A cysteine in a loop of the target, a thioredoxin family protein from Actinomycetota, offers both its backbone and a packing surface to a 93-residue minibinder. Every structure and outcome here is a computed view of their interface, not a laboratory measurement.

Target sequence: MDVELLYFDQCPHWRLADERLREALTAVGRADQSISYVQVDTAEDAAGSGFAGSPTILVNGRDPFRAPGPTPGGLSCRLFSTPNGLAGSPTVEQLSSVLR

Starting binder: SIRLEKMRKRLKILLEKLVEKLEKEGGDDPLINWNIETIKYLIENIDEIGSEELIERFEKLYEKREKIDFNKFLIQLNIILTELIKAINERRI

Backbone model:
């Protein structure tokens, strides 16, 4: 399993997402799974990756949270749809569901 | 409080003006469309916005809207709108 966290440094929610991602990995019995961190600094960096705004979480090279319709282009913050409304990170439960 | 309610009323007016402006600039630009949708969410949830600091940061950015590069404005807008959403979620808890 490959796990990547792509982030734009000015969108600080990636730190919460990192915390939740680590918690979710532990909850599904993958506590030793490494996370590859990729800082996205330019529109060129964003275009050359699966970046869909900060944070983007890729599991085996795919974004499990990509919603239908437009996503933010370029260097931008991302919002996720959660049971509690729009948020800067998926919940631990949402992350656990995609990491099993 | 009375002060926060006045700030919310002003914020709502500015958000409505900004949506109108952005819809004229629109087309298929995902960052513009993201900002429009998020502003509409904030307008619908205006009474849950409680951070005077974040309202003031938005107002400062709004005042610069014609003075800075438009793409830079869109990125800064995306950032502050995201912080407003975060603050709403924290109050709900």
């Amino acid at each position: 399993m490959d796990v990547e966290l792509l982030y734009f440094d000015q969108c600080p929610h990636w730190r919460l997402a990192d915390e939740r991602l680590r918690e979710a990995l532990t909850a599904v019995g993958r506590a030793d799974q490494s996370i590859s961190y990729v800082q996205v600094d330019t529109a060129e960096d964003a275009a050359g990756s699966g970046f869909a705004g900060s944070p983007t979480i890729l599991v085996n090279g795919r974004d499990p949270f990509r919603a239908p319709g437009p996503t933010p282009g370029g260097l931008s913050c991302r919002l996720f749809s959660t049971p509690n409304g729009l948020a800067g990170s998926p919940t631990v439960e949402q992350l656990s569901s995609v990491l099993r | 409080s009375i002060r926060l309610e006045k700030m919310r009323k002003r914020l709502k007016i500015l958000l409505e003006k900004l949506v109108e402006k952005l819809e004229k600039e629109g087309g298929d630009d995902p960052l513009i469309n993201w900002n429009i949708e998020t502003i509409k969410y904030l307008i619908e949830n205006i009474d849950e916005i409680g951070s005077e600091e974040l309202i003031e940061r938005f107002e400062k950015l709004y005042e610069k809207r014609e003075k800075i590069d438009f793409n830079k404005f869109l990125i800064q807008l995306n950032i502050i709108l995201t912080e407003l959403i975060k603050a709403i979620n924290e109050r709900r808890i």

Binder helix 4 surrounds this residue, target Cys77, with Asn78, Ile79 and Thr82, while helix 2 adds Trp34 and Tyr41 to the interface. All substitutions are in the binder. Each mutant is compared with the reference, the best design so far, which changes only where stated.

## Mutant 1

The variant with Leu74 to Ile and Arg92 to Leu is predicted to lose affinity. In helix 4, Leu74 has no steady target contact and Arg92 only grazes target Asn84. The mutant cannot be placed reliably, and neither substitution can be singled out.

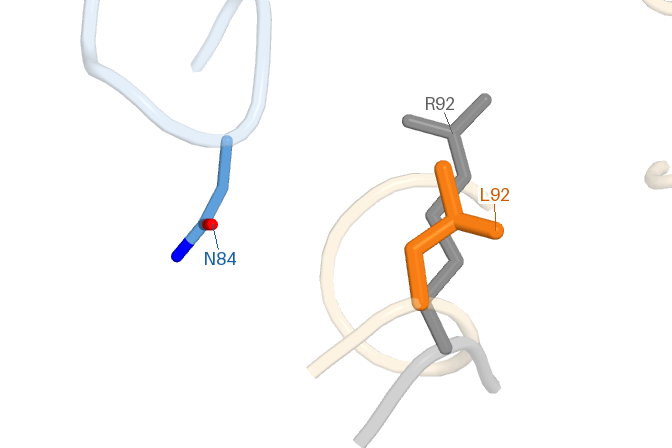
Arg92 to Leu beside target Asn84, with the old side chain gray, the new one orange and the target blue. Only one of the repeated predictions is pictured each time, with dashes for its possible hydrogen bonds; the text follows the consensus of the predictions, so the two can differ.

## Mutant 2

The Leu31 to Ile variant is expected to associate less readily than the reference. Leu31, in helix 2, brushes target Gly73 and Ser76. Branching nearer the backbone may suit the helix less well, but there is no dependable pose to check.

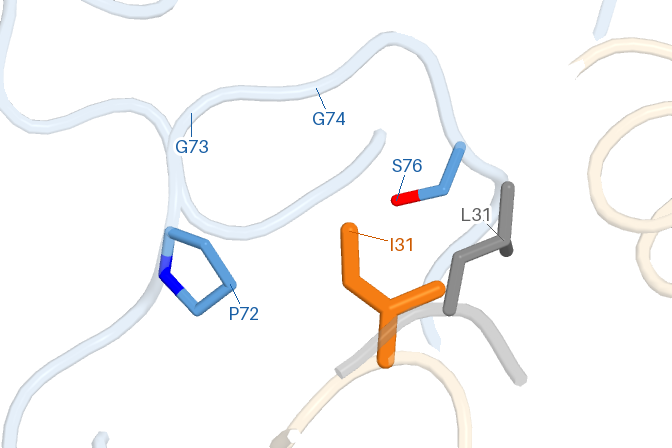
Leu31 to Ile near target Pro72, Gly73 and Ser76.

## Mutant 3

Should the binder carry Pro30 to His and Thr82 to Asn, its predicted affinity falls. Pro30 in helix 2 skims target residues 71 to 73, while Thr82 rests against target His13 and Cys77. Losing threonine's methyl group could matter, but the new pose is uncertain and the two effects are inseparable.

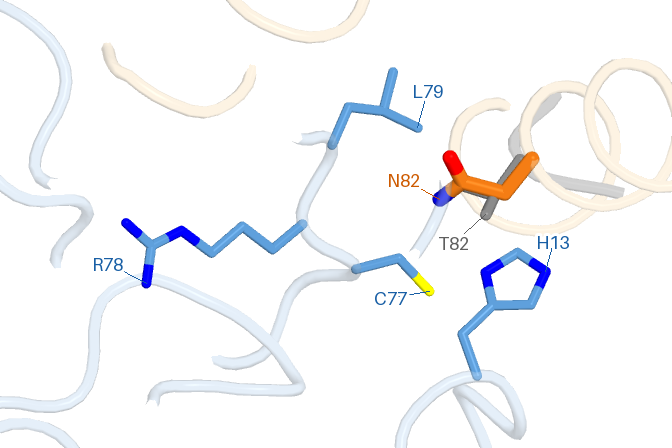
Thr82 to Asn among target His13, Cys77, Arg78 and Leu79.

## Mutant 4

With Trp34 to Leu and Asn78 to Trp applied, modelled binding is reduced. Trp34 lies against target Pro72 and Leu79. Asn78 touches target Ser76 and Cys77 and hydrogen bonds to the latter's backbone. A bulky indole probably cannot stand in for that small amide, though the paired change and unreliable pose leave the cause open.

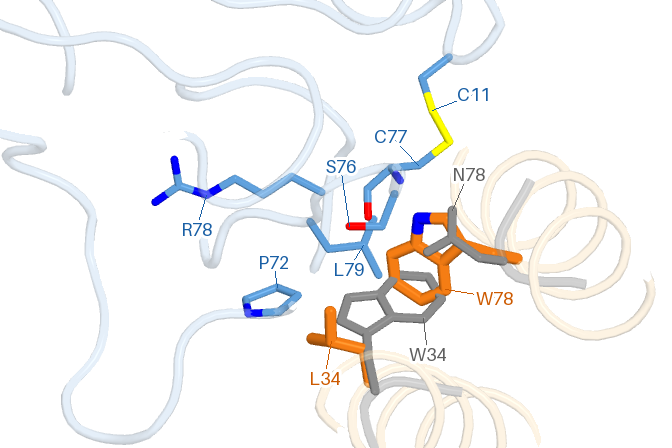
Asn78 to Trp and Trp34 to Leu around target Pro72, Ser76, Cys77 and Leu79.

## Mutant 5

For Lys86 to Ile with Ile93 to Gln, the predicted outcome is a large gain of affinity. In helix 4, Lys86 meets only target His13, whereas Ile86 also reaches target Leu79 and Ala87, a patch suited to a nonpolar side chain. At the binder's tail, Ile93 has no steady partner, but Gln93 packs against target Asn84 and hydrogen bonds to its backbone.

Other contacts shift too: binder Gln76 gains a hydrogen bond to target Gln10, and binder Thr82 trades target His13 for Leu79. Either substitution could drive the gain, and both enter the reference.

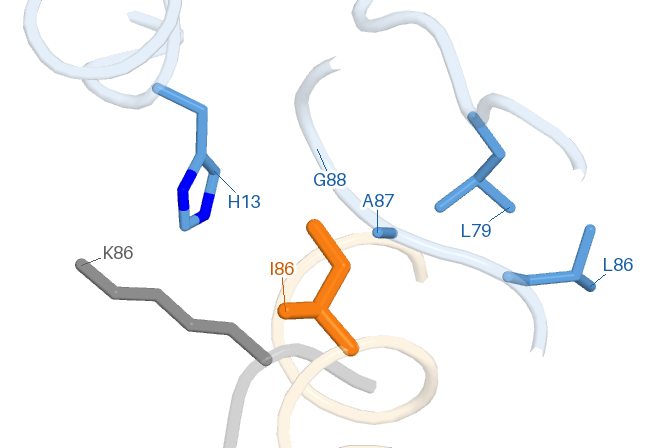
Lys86 to Ile beside target His13, Leu79 and Ala87.

## Mutant 6

Of the reference and the Thr82 to Leu variant, the better predicted binder is the reference. Leucine keeps threonine's contacts with target Cys77 and Leu79 and adds target Arg78. However, binder Ile79 leaves target Phe8 and binder Gln93 loses its backbone hydrogen bond, which may outweigh new contacts here and from helix 2.

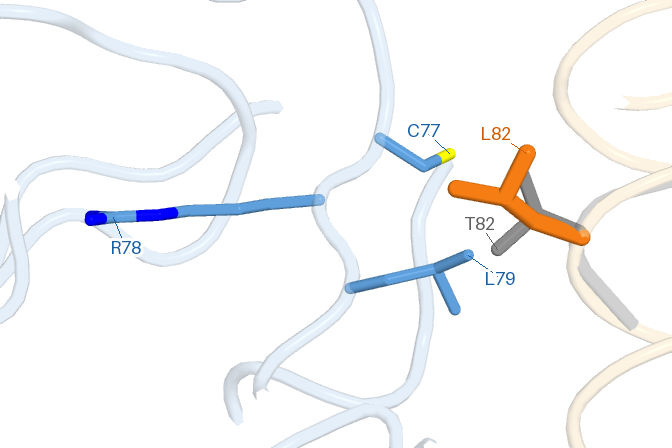
Thr82 to Leu beside target Cys77, Arg78 and Leu79.

## Mutant 7

The Glu20 to Asp variant is predicted to keep the affinity of the reference. This helix 1 position retains its charge, and neither side chain steadily touches the target.

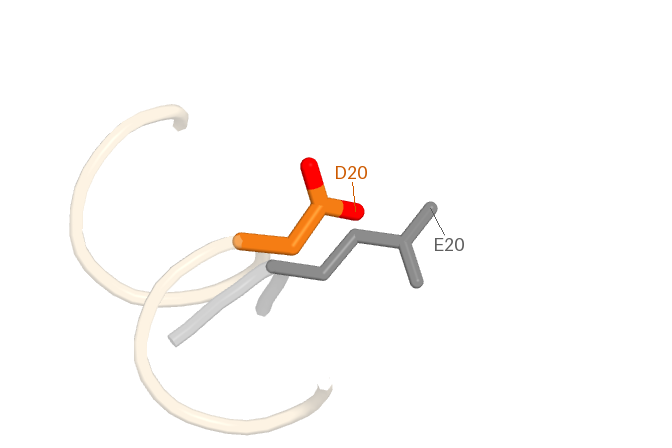
Glu20 to Asp, with no target residue close enough to draw.

## Mutant 8

The Thr38 to Lys variant is expected to associate more readily than the reference. Thr38 in helix 2 makes no steady target contact, while lysine hydrogen bonds to the backbone of target Cys77. Its length likely carries an amine to a carbonyl that threonine cannot reach. Binder Tyr41 also gains packing on target Leu86, although binder Ile79 loses target Phe8. Lys38 joins the reference.

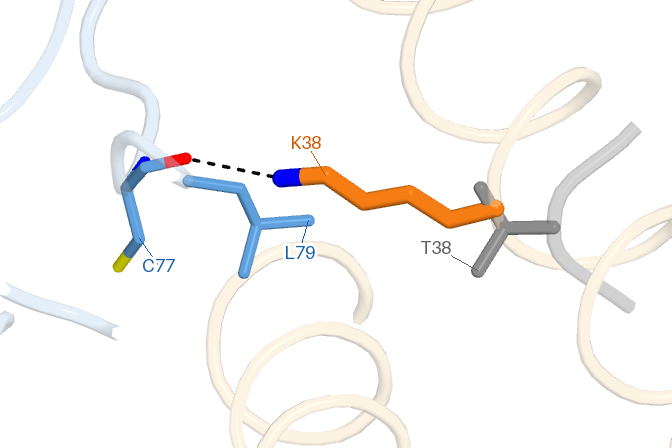
Thr38 to Lys near target Cys77 and Leu79.

## Mutant 9

Should the binder carry Trp34 to Asp and Asn89 to Gln, its computed affinity holds about steady. Asp34 gives up tryptophan's packing on target Pro72 and only grazes target Ser76 and Cys77. In helix 4, Gln89 still lies against target Gly85 and Leu86 but lacks asparagine's hydrogen bond to the latter's backbone. The substitutions could be individually neutral or could cancel.

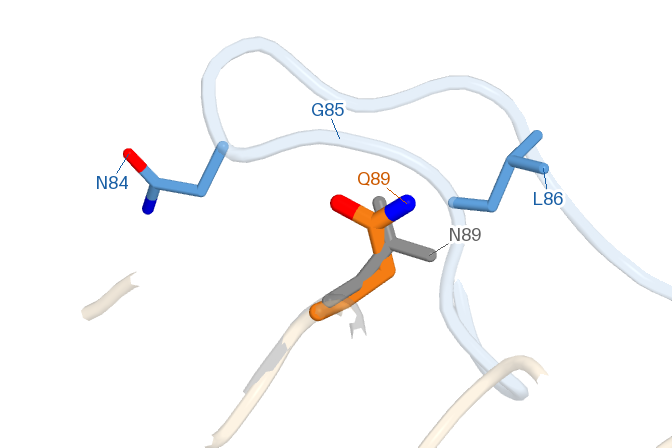
Asn89 to Gln beside target Asn84, Gly85 and Leu86.

## Mutant 10

With Leu31 to Ser applied, predicted binding is maintained. Leucine lightly touches target Gly73, Leu75 and Ser76, and serine only the first, so there seems to be little packing to lose.

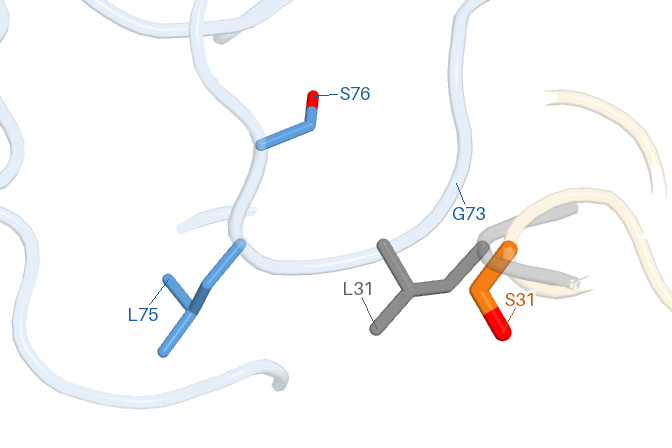
Leu31 to Ser near target Gly73, Leu75 and Ser76.

## Mutant 11

For Thr82 to Gln, the prediction is essentially unchanged affinity. Glutamine retains target Cys77 and Leu79, adds target Pro12 and hydrogen bonds to the backbone of target Arg78. Losses may offset this: binder Glu83 drops a hydrogen bond to target His13, and binder Ile86 leaves target Leu79 and Ala87.

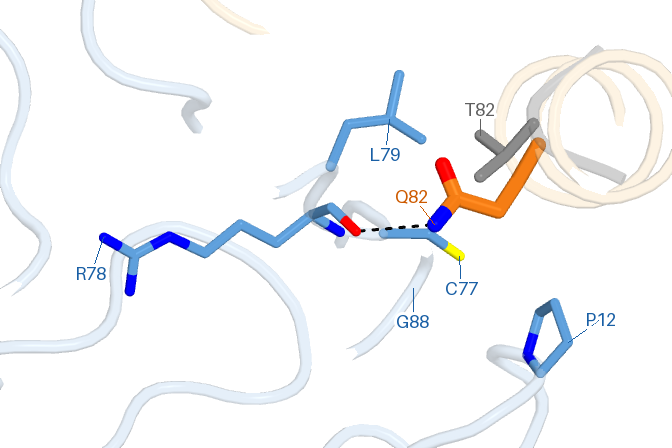
Thr82 to Gln among target Pro12, Cys77, Arg78 and Leu79.

## Mutant 12

Between the reference and the Asn78 to Arg variant, the reference is by far the better predicted binder. Arginine bonds to the backbone of target Leu75, abandoning asparagine's packing on target Ser76 and its bond to target Cys77. Binder Lys38 loses its bond to that cysteine as well. The long side chain apparently cannot fit where the short amide does, and its positive charge may repel the lysine.

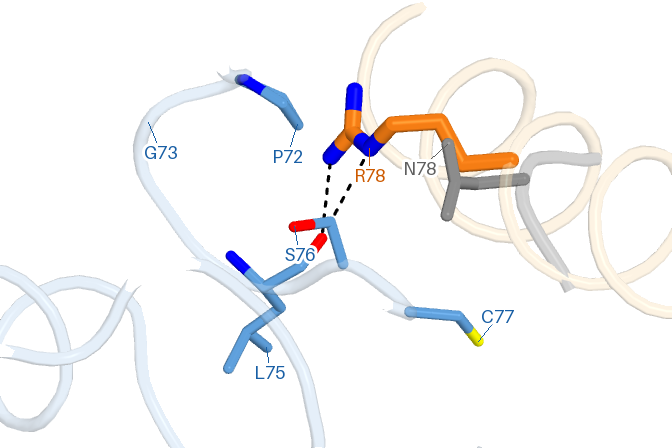
Asn78 to Arg beside target Leu75, Ser76 and Cys77.

## Mutant 13

The Trp34 to Asp variant is predicted to gain affinity. Packing on target Pro72 gives way to glancing contacts with target Pro72, Ser76 and Cys77, while binder Leu31 settles against that serine. These contacts hardly explain the gain, though a small acidic residue may relieve crowding or steady binder Lys38, one turn away.

Asp34 enters the reference. The comparison with mutant 9 suggests that Asn89 to Gln cancels its benefit there.

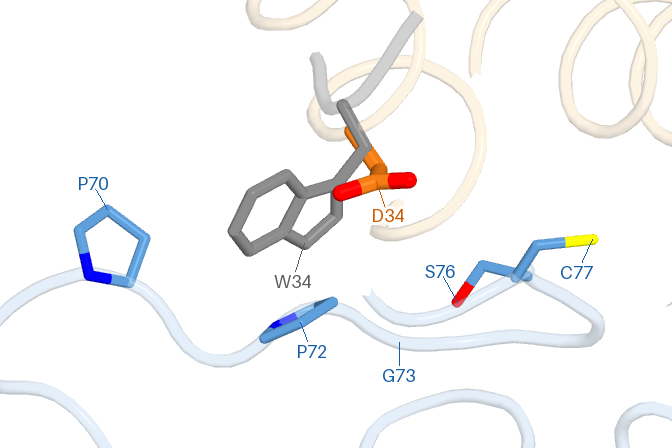
Trp34 to Asp near target Pro72, Ser76 and Cys77.

## Mutant 14

The Ile79 to Phe variant is expected to associate about as readily as the reference. Both side chains touch target Cys77, with the ring exchanging target Gln10 for Pro12. Target Gln10 loses its hydrogen bond to binder Gln76 but gains packing from binder Ile75, apparently an even trade.

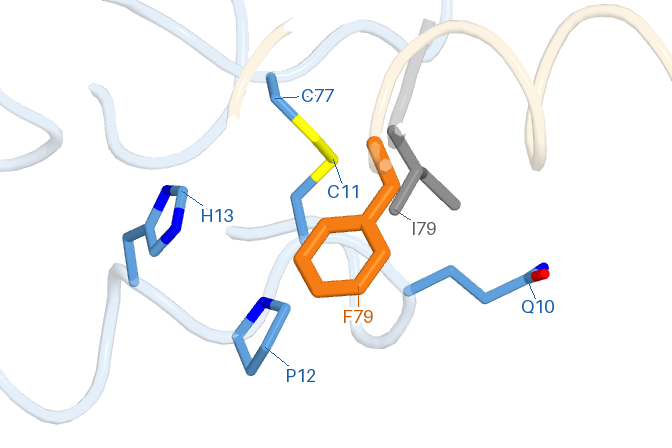
Ile79 to Phe among target Gln10, Pro12 and Cys77.

## Mutant 15

Should the binder carry Ile75 to Val, its modelled affinity stays level. Although one carbon smaller, valine preserves this helix 4 position's hydrophobic contacts with target Phe8 and Leu75.

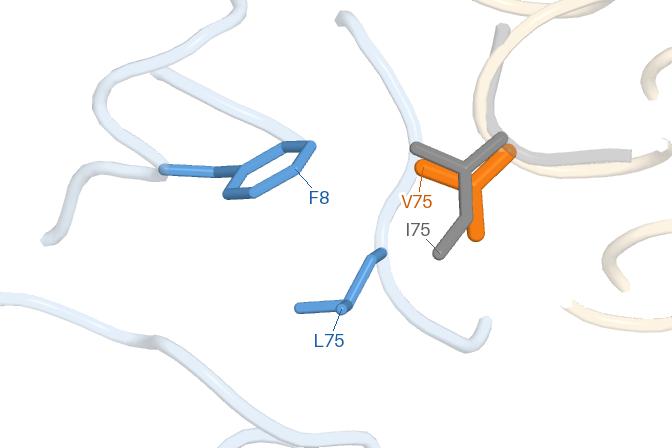
Ile75 to Val beside target Phe8 and Leu75.

## Mutant 16

With Pro30 to Glu applied, computed binding is much the same. Glutamate keeps proline's contact with target Gly73, bonds to its backbone and adds target Pro72. Binder Gln93 meanwhile loses its bond to target Asn84, perhaps balancing those additions.

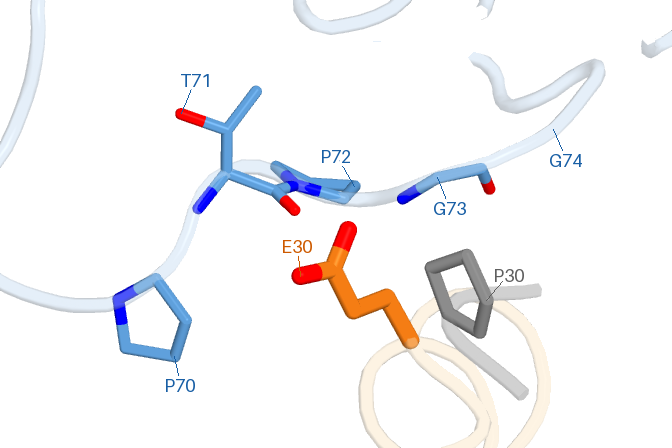
Pro30 to Glu near target Thr71, Pro72 and Gly73.

## Mutant 17

For Phe73 to Ile, no appreciable change in affinity is predicted. Although the position lies in helix 4, neither residue has a lasting contact with the target.

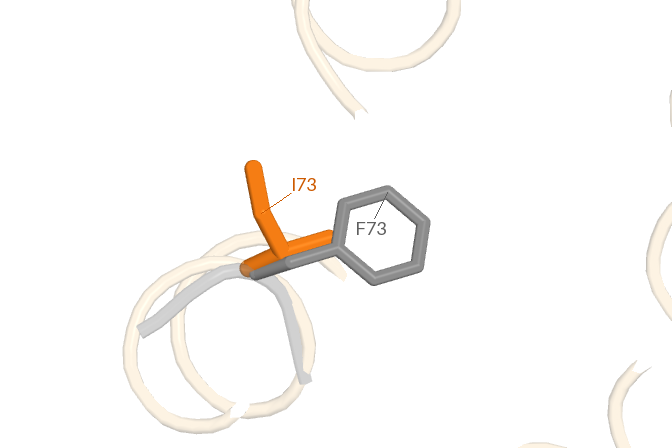
Phe73 to Ile, with no target residue near enough to show.

## Mutant 18

Of the reference and the Gln76 to Arg variant, neither is predicted to bind clearly better. Arginine forfeits the hydrogen bond to target Gln10 and finds no steady replacement, so that bond probably contributes little.

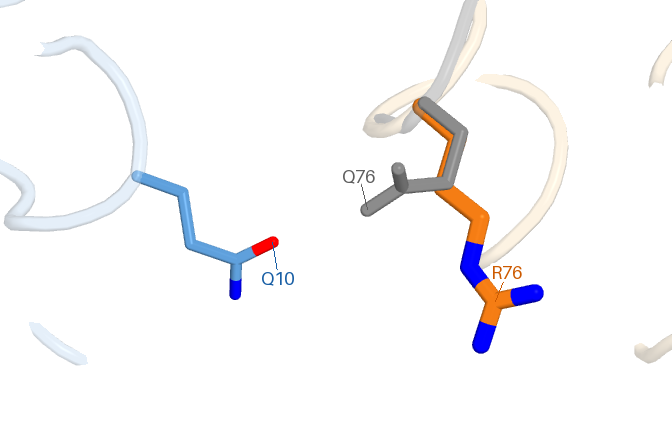
Gln76 to Arg near target Gln10.

## Mutant 19

The variant with Leu31 to Met and Lys38 to Met is predicted to lose a great deal of affinity. Met31 keeps target Ser76 and adds target Leu75. Met38 lacks the amine that bonds to target Cys77, and only skims target Leu79, where lysine packs in this reference. Binder Asn89 also loses its bond to target Leu86. The missing lysine is the likelier cause, though it is not tested alone.

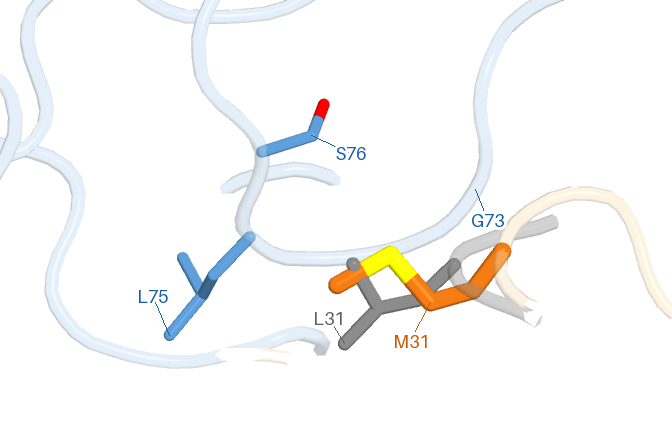
Leu31 to Met near target Gly73, Leu75 and Ser76.

## What the target wants

The best design is mutant 13, carrying Trp34 to Asp, Thr38 to Lys, Lys86 to Ile and Ile93 to Gln. Its interface is confidently modelled, and it is predicted to bind far better than the start.

Final binder: SIRLEKMRKRLKILLEKLVEKLEKEGGDDPLINDNIEKIKYLIENIDEIGSEELIERFEKLYEKREKIDFNKFLIQLNIILTELIIAINERRQ

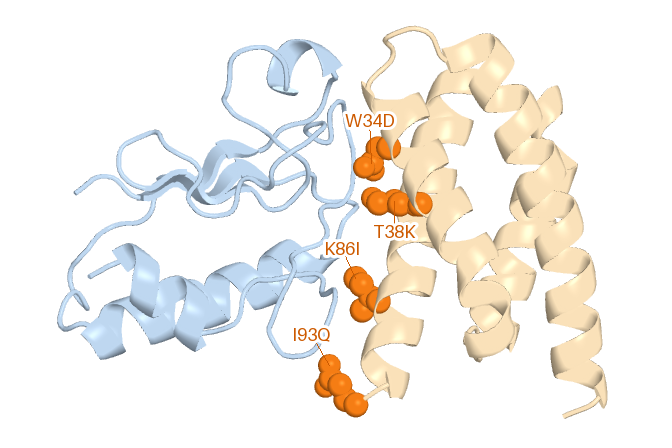
The final complex, with the target pale blue, the binder pale orange and side chains that differ from the start as orange spheres.

The predictions favor polar side chains of the right length to bond with the target's loop backbone. Binder Asn78 and Lys38 hold target Cys77, binder Asn89 holds target Leu86, and binder Gln93 reaches target Asn84. Nonpolar packing surrounds these bonds: binder Ile85 and Ile86 cover target Leu79, binder Tyr41 meets target Leu86, and either Ile or Val at binder position 75 meets target Phe8. The benefit of Ile86 and Gln93 is seen only as a pair.

Elsewhere on the binder, the predictions prefer Asp to Trp at 34, accept Ile or Phe at 79, and favor Thr or Gln over Leu at 82. Positions 20, 73 and 76 tolerate the substitutions tried. They argue against bulk at 78 and Ile at 31 and, less directly, against lengthening Asn89 or removing the amine at 38. Extra contacts bring no predicted gain in this series when they come at the cost of an existing bond to the target's backbone.